Side-chain recognition between a minibinder and a BRCT domain-containing protein

Target, from a BRCT domain-containing protein: MIVGVQGTSSFDDYKVFLRAMGVALSGMPENDEYFYIYSAGPAKVNAMVMEFVNVSEKGMKSRGKKIKMYKVAPSWIAENFSEINYFAFLSKPSESNSKLVSEAQLNNVEVGIFKY

Starting minibinder: MSLDEIVEQARRVKSADIVIQVLRAYVNLGAMSKEEIRELGELFKERLKGKVSEEELEKLVSFLEEAAS

The predicted pose of the binder on its target:
């Protein structure tokens, strides 16, 4: 399963981030061998993804599954929608969605919008 | 699985439903053994007392007891 993640520079709510990861994991097929997170930042969101991967890695590996993070530019997400199973966007309630949200929807990527 | 880190996540989040959503996914994927589920339940009782509401703690512990049964 390939997950794309993007947040805004003001997003800093770990509770909301963890909910987004829970939704993404709920979509992982039982027989899928990998859960890869391509994080388009910013740095606070990359740090949250790294922590989530670190927490999950040992348990996933013990069951023959991989979990990894890749840091990418937002343009990588836009160029690779055909590879992405789920895209999570994280922002404060007052912020506009990024162009990647509407572009992902137009490319039939499942999108979660998490505003808290 | 690093159970200490899961306890810290639960303490920071303070929401049983969010933590349970993640834990349920781990259980369904087979990423936690029954022994780890039981140990996590004991760590929640020990370390979350007074850090989250009694209602949230009871939800967390009840979920883990059910998952380990």
């Amino acid at each position: 399963m390939i997950v794309g993640v993007q947040g805004t520079s003001s997003f800093d709510d770990y509770k909301v981030f963890l909910r987004a990861m829970g939704v993404a994991l709920s979509g992982m097929p039982e027989n899928d061998e990998y859960f890869y997170i391509y994080s388009a930042g910013p740095a606070k969101v990359n740090a949250m993804v790294m922590e989530f991967v670190n927490v999950s890695e040992k348990g996933m590996k013990s069951r023959g599954k991989k979990i990894k993070m890749y840091k990418v530019a937002p343009s990588w997400i836009a160029e690779n929608f055909s590879e992405i199973n789920y895209f999570a966007f994280l922002s404060k309630p007052s912020e506009s969605n990024s162009k990647l949200v509407s572009e992902a929807q137009l490319n039939n990527v499942e999108v979660g919008i998490f505003k808290y | 699985m690093s159970l200490d880190e899961i306890v810290e996540q639960a303490r920071r989040v303070k929401s049983a439903d969010i933590v349970i959503q993640v834990l349920r996914a781990y259980v369904n994927l087979g990423a936690m053994s029954k022994e780890e589920i039981r140990e996590l339940g004991e760590l929640f009782k020990e370390r979350l007392k007074g850090k989250v509401s009694e209602e949230e703690l009871e939800k967390l512990v009840s979920f883990l007891e059910e998952a380990a049964s």

All structures and binding outcomes described here are computed predictions, and none has been measured.

The first round combines the binder edits Ile6Asn and Ile18Leu, and the variant is predicted to be less able to bind the target. In the starting design, Ile6 of helix 1 grazes target Val55, while Ile18 of helix 2 rests against target Lys15, Leu18 and Arg19. The variant cannot be placed reliably, so its contacts are unknown. Either the new polarity or the altered branching could be responsible. The starting design remains the baseline.

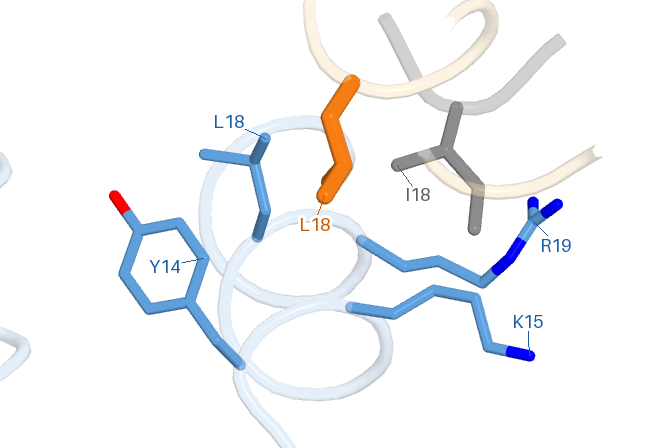
Ile18Leu, with the variant laid onto the earlier pose, showing the old side chain in gray, the new one in orange and target Tyr14, Lys15, Leu18 and Arg19 in blue. Dashes in these pictures mark polar contacts in a single prediction; some don't hold up in repeat predictions, and the text doesn't count them.

Consider next Gln9Val, in helix 1. It is predicted to hurt binding. Gln9 hydrogen-bonds to target Tyr14 and lies against both that residue and target Val55, whereas the valine variant has no dependable pose. Valine is shorter and its side chain cannot form hydrogen bonds, so the loss of reach and polarity is a plausible cause. The edit is dropped.

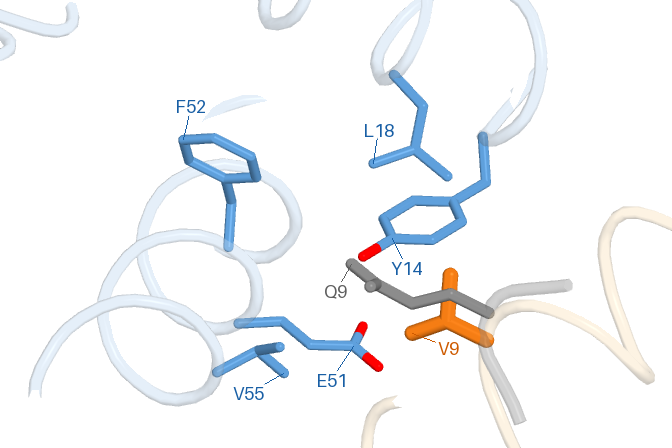
Gln9Val with target Tyr14, Leu18, Glu51, Phe52 and Val55.

The Ser15Glu mutant looks, in the model, like a large improvement. Ser15, in the loop between helices 1 and 2, only brushes target Lys15. The longer, negatively charged glutamate lies along that lysine and forms a salt bridge with it, which probably accounts for the gain. Farther away, binder Ala31 comes into contact with target Met60. This variant becomes the baseline.

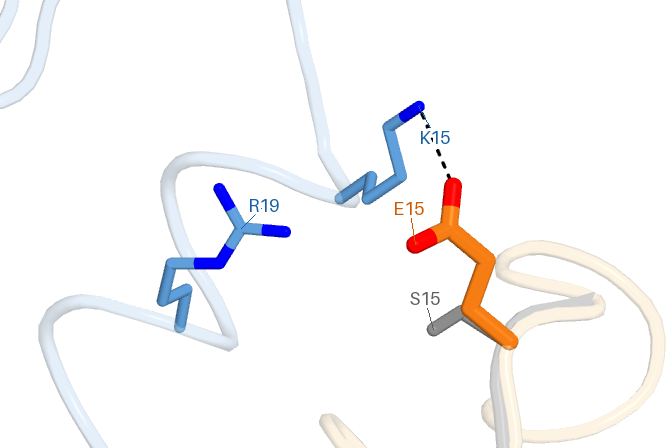
Ser15Glu with target Lys15 and Arg19.

Ala31Thr is expected to weaken the complex greatly. Ala31, in the loop after helix 2, sits against target Gly59 and Met60. With threonine there, no trustworthy bound arrangement emerges. The site may lack room for a branched, partly polar side chain, and the baseline keeps alanine.

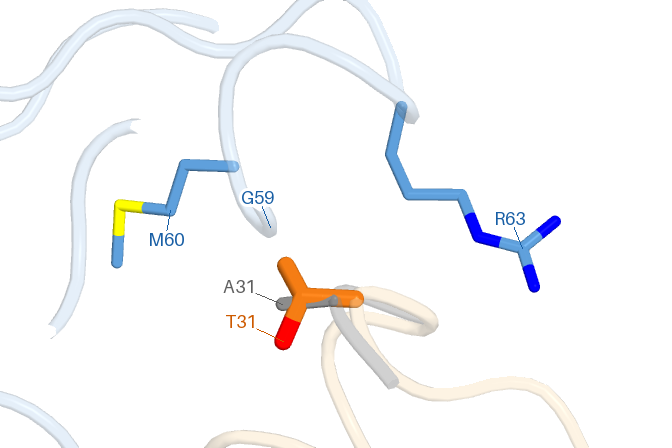
Ala31Thr with target Gly59, Met60 and Arg63.

Gln9Met and Glu15Asp come together, and the model says they weaken the interface severely. In the baseline, Gln9 hydrogen-bonds to target Tyr14 and also touches Leu18 and Val55, while Glu15 pairs with target Lys15. The variant's placement is uncertain. Methionine lacks the amide and aspartate holds its charge on a shorter arm, but the round cannot separate these effects. Neither edit is kept.

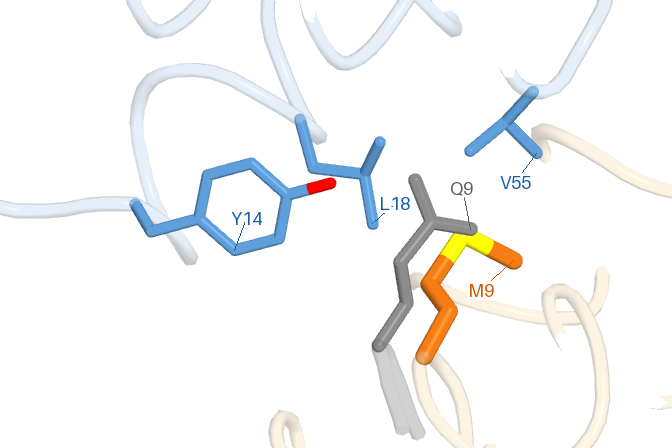
Gln9Met with target Tyr14, Leu18 and Val55.

Asn28Arg renders the binder more potent in predicted binding. Asn28, near the end of helix 2, scarcely reaches target Glu30. Arginine lies against that residue and hydrogen-bonds to the backbone of target Leu25, Ser26 and Met28, where a helix gives way to a loop. Helix ends of this kind expose carbonyl oxygens, which likely suit a long side chain tipped with hydrogen-bond donors. Arg28 joins the baseline.

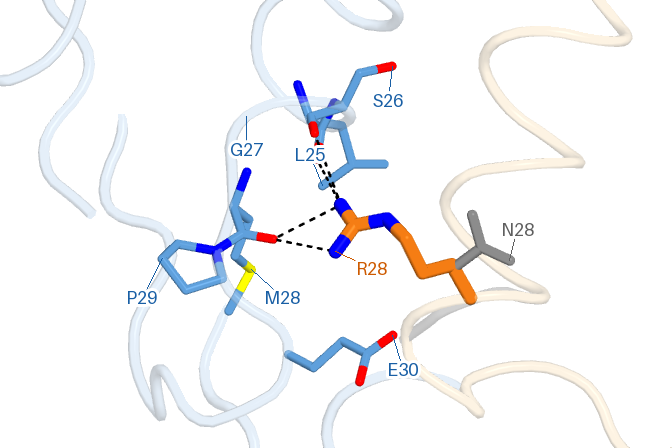
Asn28Arg with the target segment from Leu25 to Glu30.

The variant carrying Met1Asn and Gln9Leu is predicted to be far less able to bind. At the binder's amino terminus, Met1 rests on target Gly59, whereas Asn1 merely skims target Lys58. Leu9 keeps the contact with target Leu18 but loses Val55 and Tyr14, hydrogen bond included. Binder Leu29 and Ala31 also leave target Met60. The result fits a need for glutamine at position 9, although neither edit is isolated here. Both are discarded.

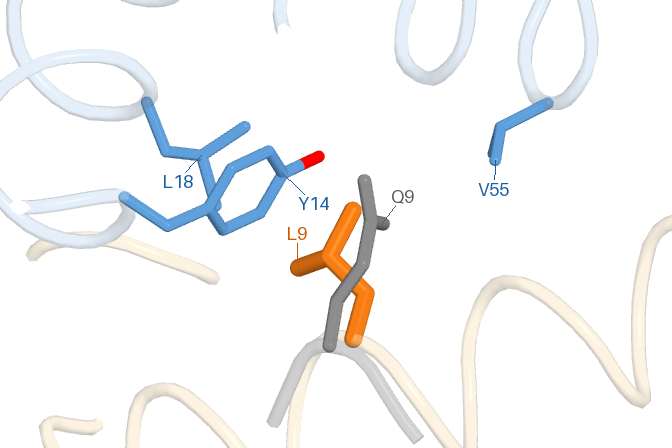
Gln9Leu with target Tyr14, Leu18 and Val55.

The next round turns to Arg28Gln. It is predicted to hurt binding badly. Glutamine makes none of arginine's hydrogen bonds to the backbone of target Leu25, Ser26 and Met28, and only grazes target Glu30. It resembles the original asparagine in this, suggesting that a neutral amide cannot replace arginine's reach and charge. Arg28 stays.

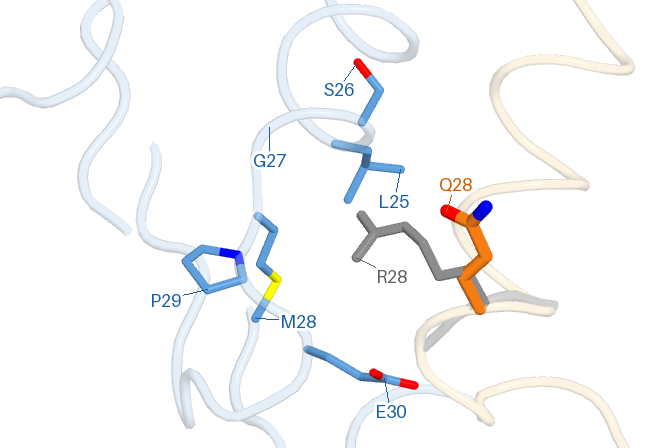
Arg28Gln with the target segment from Leu25 to Glu30.

The Gln21Ser mutant looks like a step backward in computed binding. Gln21, in helix 2, covers target Gly22 and Val23, while serine hardly reaches Gly22. Binder Gln9 also loses touch with target Leu18. Glycine leaves an open spot on a helix surface, and serine is probably too short to cover it. The baseline is unchanged.

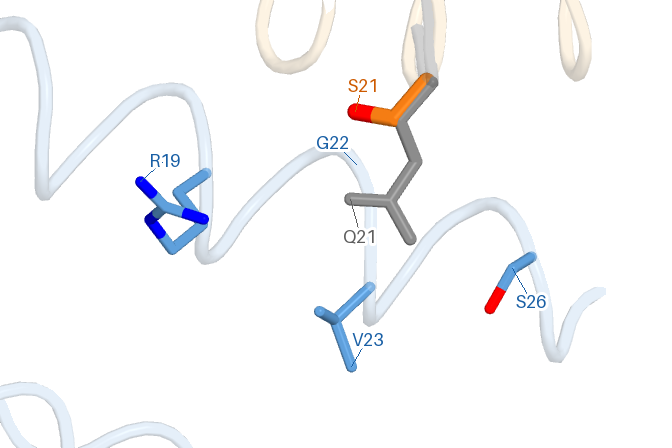
Gln21Ser with target Arg19, Gly22, Val23 and Ser26.

At the same position, Gln21Trp is expected to weaken the complex sharply. Tryptophan retains the contacts with target Gly22 and Val23 and adds a hydrogen bond to the Gly22 backbone, while binder Gln9 again parts from target Leu18. These contacts do not explain so large a loss, though the rigid ring may be hard to accommodate. Glutamine is retained.

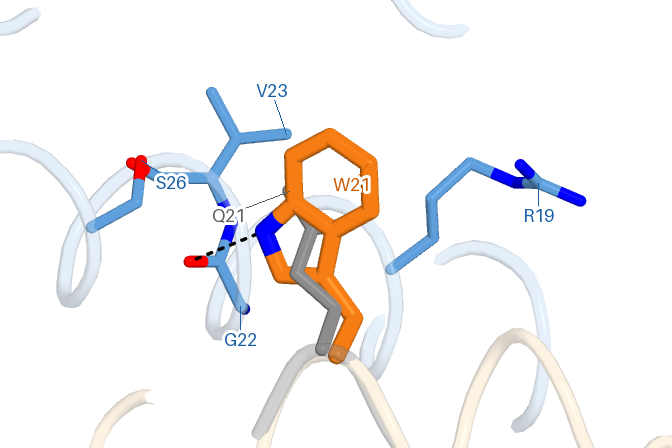
Gln21Trp with target Arg19, Gly22, Val23 and Ser26.

For Met1Gln together with Arg12Asn, the model indicates a much weaker interface. In the baseline, Met1 touches target Gly59, and Arg12 of helix 1 leans on target Tyr14 while forming a salt bridge with target Glu51. The variant finds no reliable pose. Asparagine cannot make that salt bridge, a possible cause that remains entangled with the terminal edit. Both are set aside.

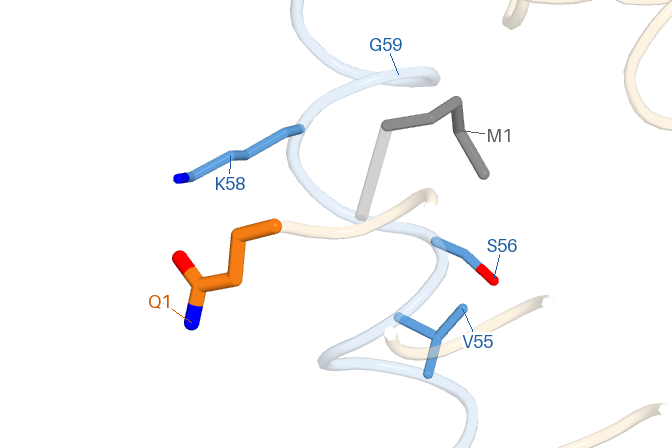
Met1Gln, with the variant laid onto the earlier pose, beside target Val55, Ser56, Lys58 and Gly59.

Ile18Gln is predicted to render the binder far less potent. Binder Ile18 nestles among target Lys15, Leu18 and Arg19, and with glutamine in its place the model cannot settle on a complex. Lysine and arginine have hydrocarbon stems beneath their charges, and with the leucine these probably form a greasy patch ill suited to an amide. The baseline keeps isoleucine.

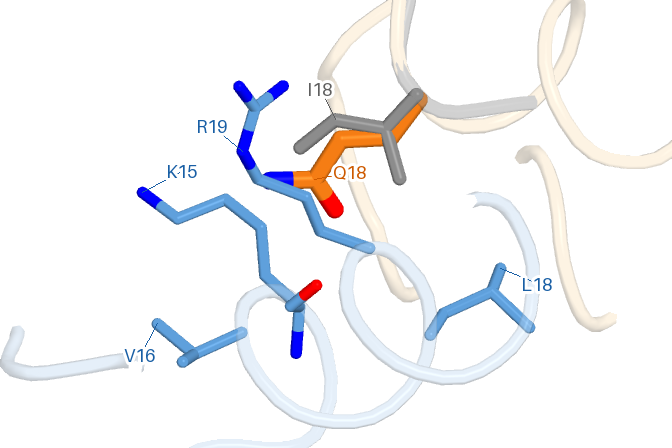
Ile18Gln, with the variant laid onto the earlier pose, beside target Lys15, Val16, Leu18 and Arg19.

Ser2Asn and Glu5Met together are predicted to leave the binder better able to bind. Ser2, in the amino-terminal loop, only skims target Asn54 and Val55, whereas Asn2 settles against Val55 and forms a hydrogen bond with it, backbone to backbone. In helix 1, Glu5 touches target Val55, and Met5 extends this contact to Glu51 and Asn54. Methionine may suit the valine better while removing a negative charge near target Glu51, but neither edit can be credited alone. Binder Met1 gains contact with target Ser56, although binder Tyr26 loses its hydrogen bond there, and binder Gln9 and Ala31 release target Val55 and Gly59, respectively. Both edits enter the baseline.

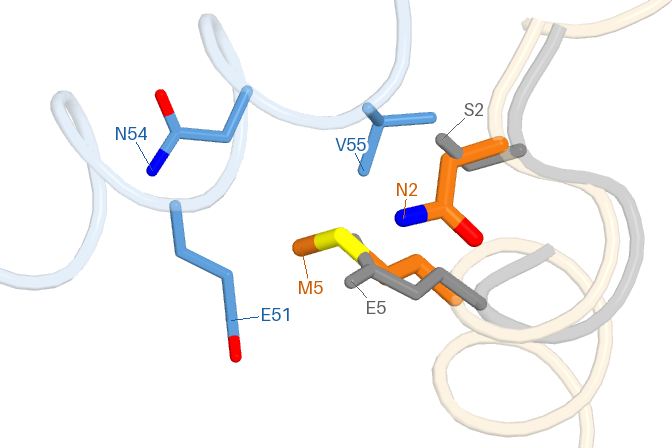
Glu5Met and Ser2Asn with target Glu51, Asn54 and Val55.

Take now Leu29His, at the end of helix 2. It leaves predicted binding about the same. Leucine lies against target Met28 and Lys65. Histidine touches target Met28, Glu30 and Met60, and hydrogen-bonds to Lys65 and the Met28 backbone. Binder Gln21 gains a hydrogen bond to target Ser26 and binder Ala31 returns to target Gly59, but Arg28 loses its bond to target Leu25. The new polar contacts may only repay the cost of shedding water. The baseline retains leucine.

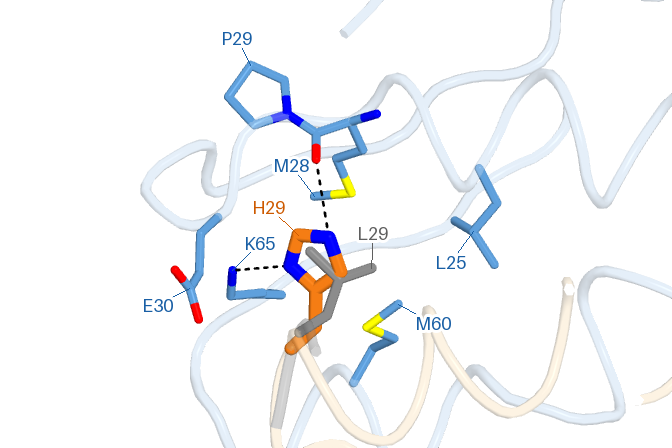
Leu29His with target Leu25, Met28, Pro29, Glu30, Met60 and Lys65.

The mutant combining Arg12Glu and Arg28Tyr looks like a large setback in the model. Glu12 still touches target Tyr14, but the salt bridge to target Glu51 is gone, and the like charges may repel. Tyr28 still touches target Glu30 but makes none of arginine's hydrogen bonds to the target backbone. Packing apparently cannot replace these polar interactions, although each edit's share is unknown. Both arginines stay.

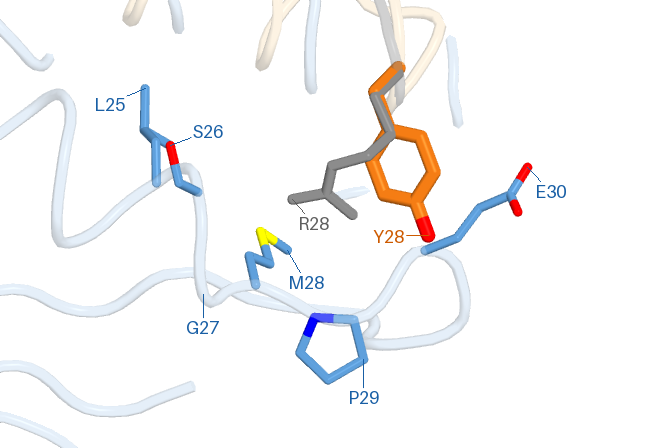
Arg28Tyr with the target segment from Leu25 to Glu30.

Ala25Val, in helix 2, is expected to weaken the complex. Alanine sits against target Leu25, and valine reaches target Ser26 as well. However, binder Arg28 loses its hydrogen bonds to the backbone of those same residues, and binder Leu29 trades target Met28 for Glu30. The added bulk seems to disturb its neighbors' contacts, and the edit is not kept.

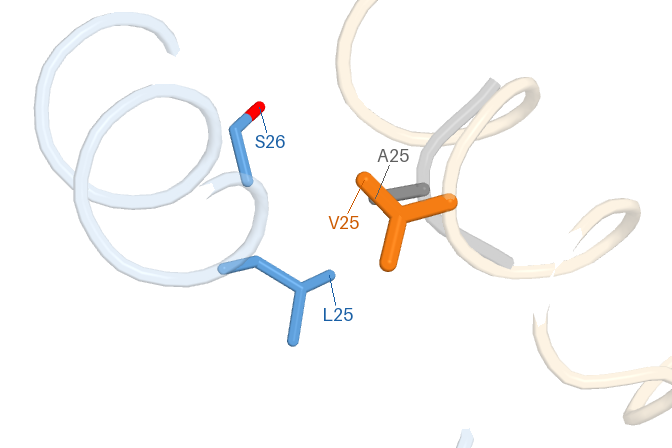
Ala25Val with target Leu25 and Ser26.

With Met1Asn alone, the model says the interface stays about as strong. Met1 lies on target Ser56 and Gly59, while Asn1 has no lasting partner. Binder Asn2 and Ile6 let go of target Val55, but binder Gln9 regains it, Tyr26 recovers its hydrogen bond to target Ser56, and Ala31 meets target Gly59. These shifts appear to cancel. They also point to Gln9Leu as the likelier cause of the loss when it accompanies Met1Asn, though the baseline differs. Met1 is retained.

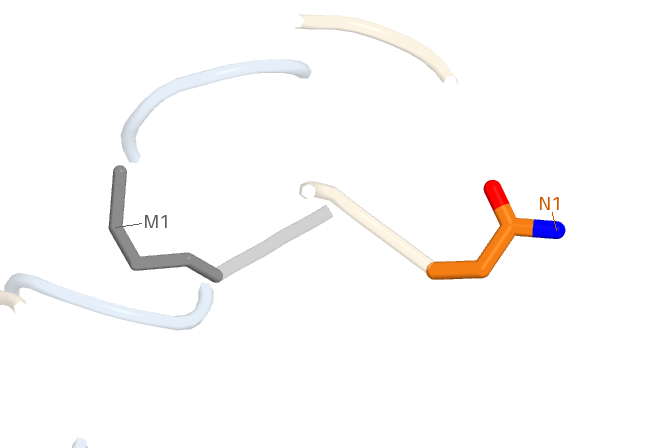
Met1Asn, with the old binder laid onto the new pose and no target residue near enough to be drawn.

Asn2Phe renders the binder less potent, by prediction. Phenylalanine spreads over target Val55, Lys58 and Gly59, but the backbone hydrogen bond between Asn2 and target Val55 disappears. Binder Met1 loses target Ser56 and Gly59, and binder Ile6 loses target Val55, while Gln9, Tyr26 and Ala31 recover the same contacts as in the preceding round. Since similar shifts are tolerated there, the contacts do not fully explain this decline. The edit is dropped.

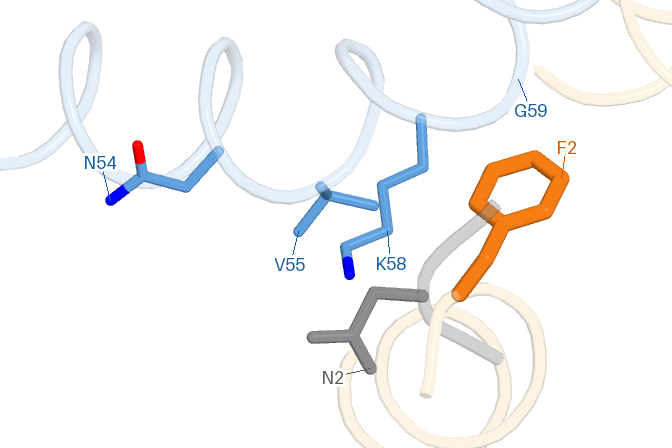
Asn2Phe with target Asn54, Val55, Lys58 and Gly59.

The best design of the series carries Ser2Asn, Glu5Met, Ser15Glu and Asn28Arg. It is predicted to bind far better than the starting design, and its interface is modelled with confidence.

Final minibinder: MNLDMIVEQARRVKEADIVIQVLRAYVRLGAMSKEEIRELGELFKERLKGKVSEEELEKLVSFLEEAAS

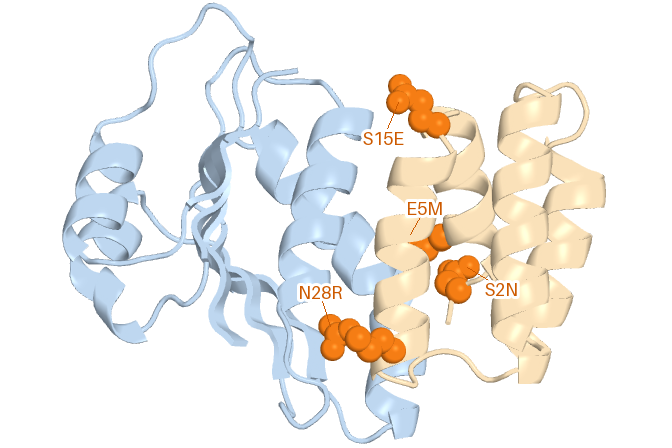
The whole final complex, with the target in pale blue, the binder in pale orange and the side chains that differ from the start as orange spheres.

Against this target, the predictions favor a nonpolar center bordered by long polar side chains. At the center, binder Val13, Ile18 and Val22 gather around target Leu18, and binder Ala25 and Tyr26 meet target Leu25. Of these binder positions only 18 and 25 are varied, and they favor hydrophobic isoleucine and small alanine, respectively. At the border, the clearest preferences are glutamate at binder position 15, paired with target Lys15, and arginine at 28, bonded to the backbone at the end of a target helix. Glutamine is favored at 9, for its hydrogen bond to target Tyr14, and at 21, where both a smaller and a larger residue fare worse. Paired edits also support binder Arg12 opposite target Glu51, and Asn2 with Met5 around target Val55.

The predictions disfavor added bulk at binder positions 25 and 31, large aromatic rings at 2 and 21, a polar amide at 18, nonpolar replacements at 9 and neutral ones at 28. Positions 1 and 29 each tolerate a polar substitute without benefit. Additional contacts do not by themselves improve predicted binding, so a side chain is best judged by its chemistry and by what its neighbors keep or lose.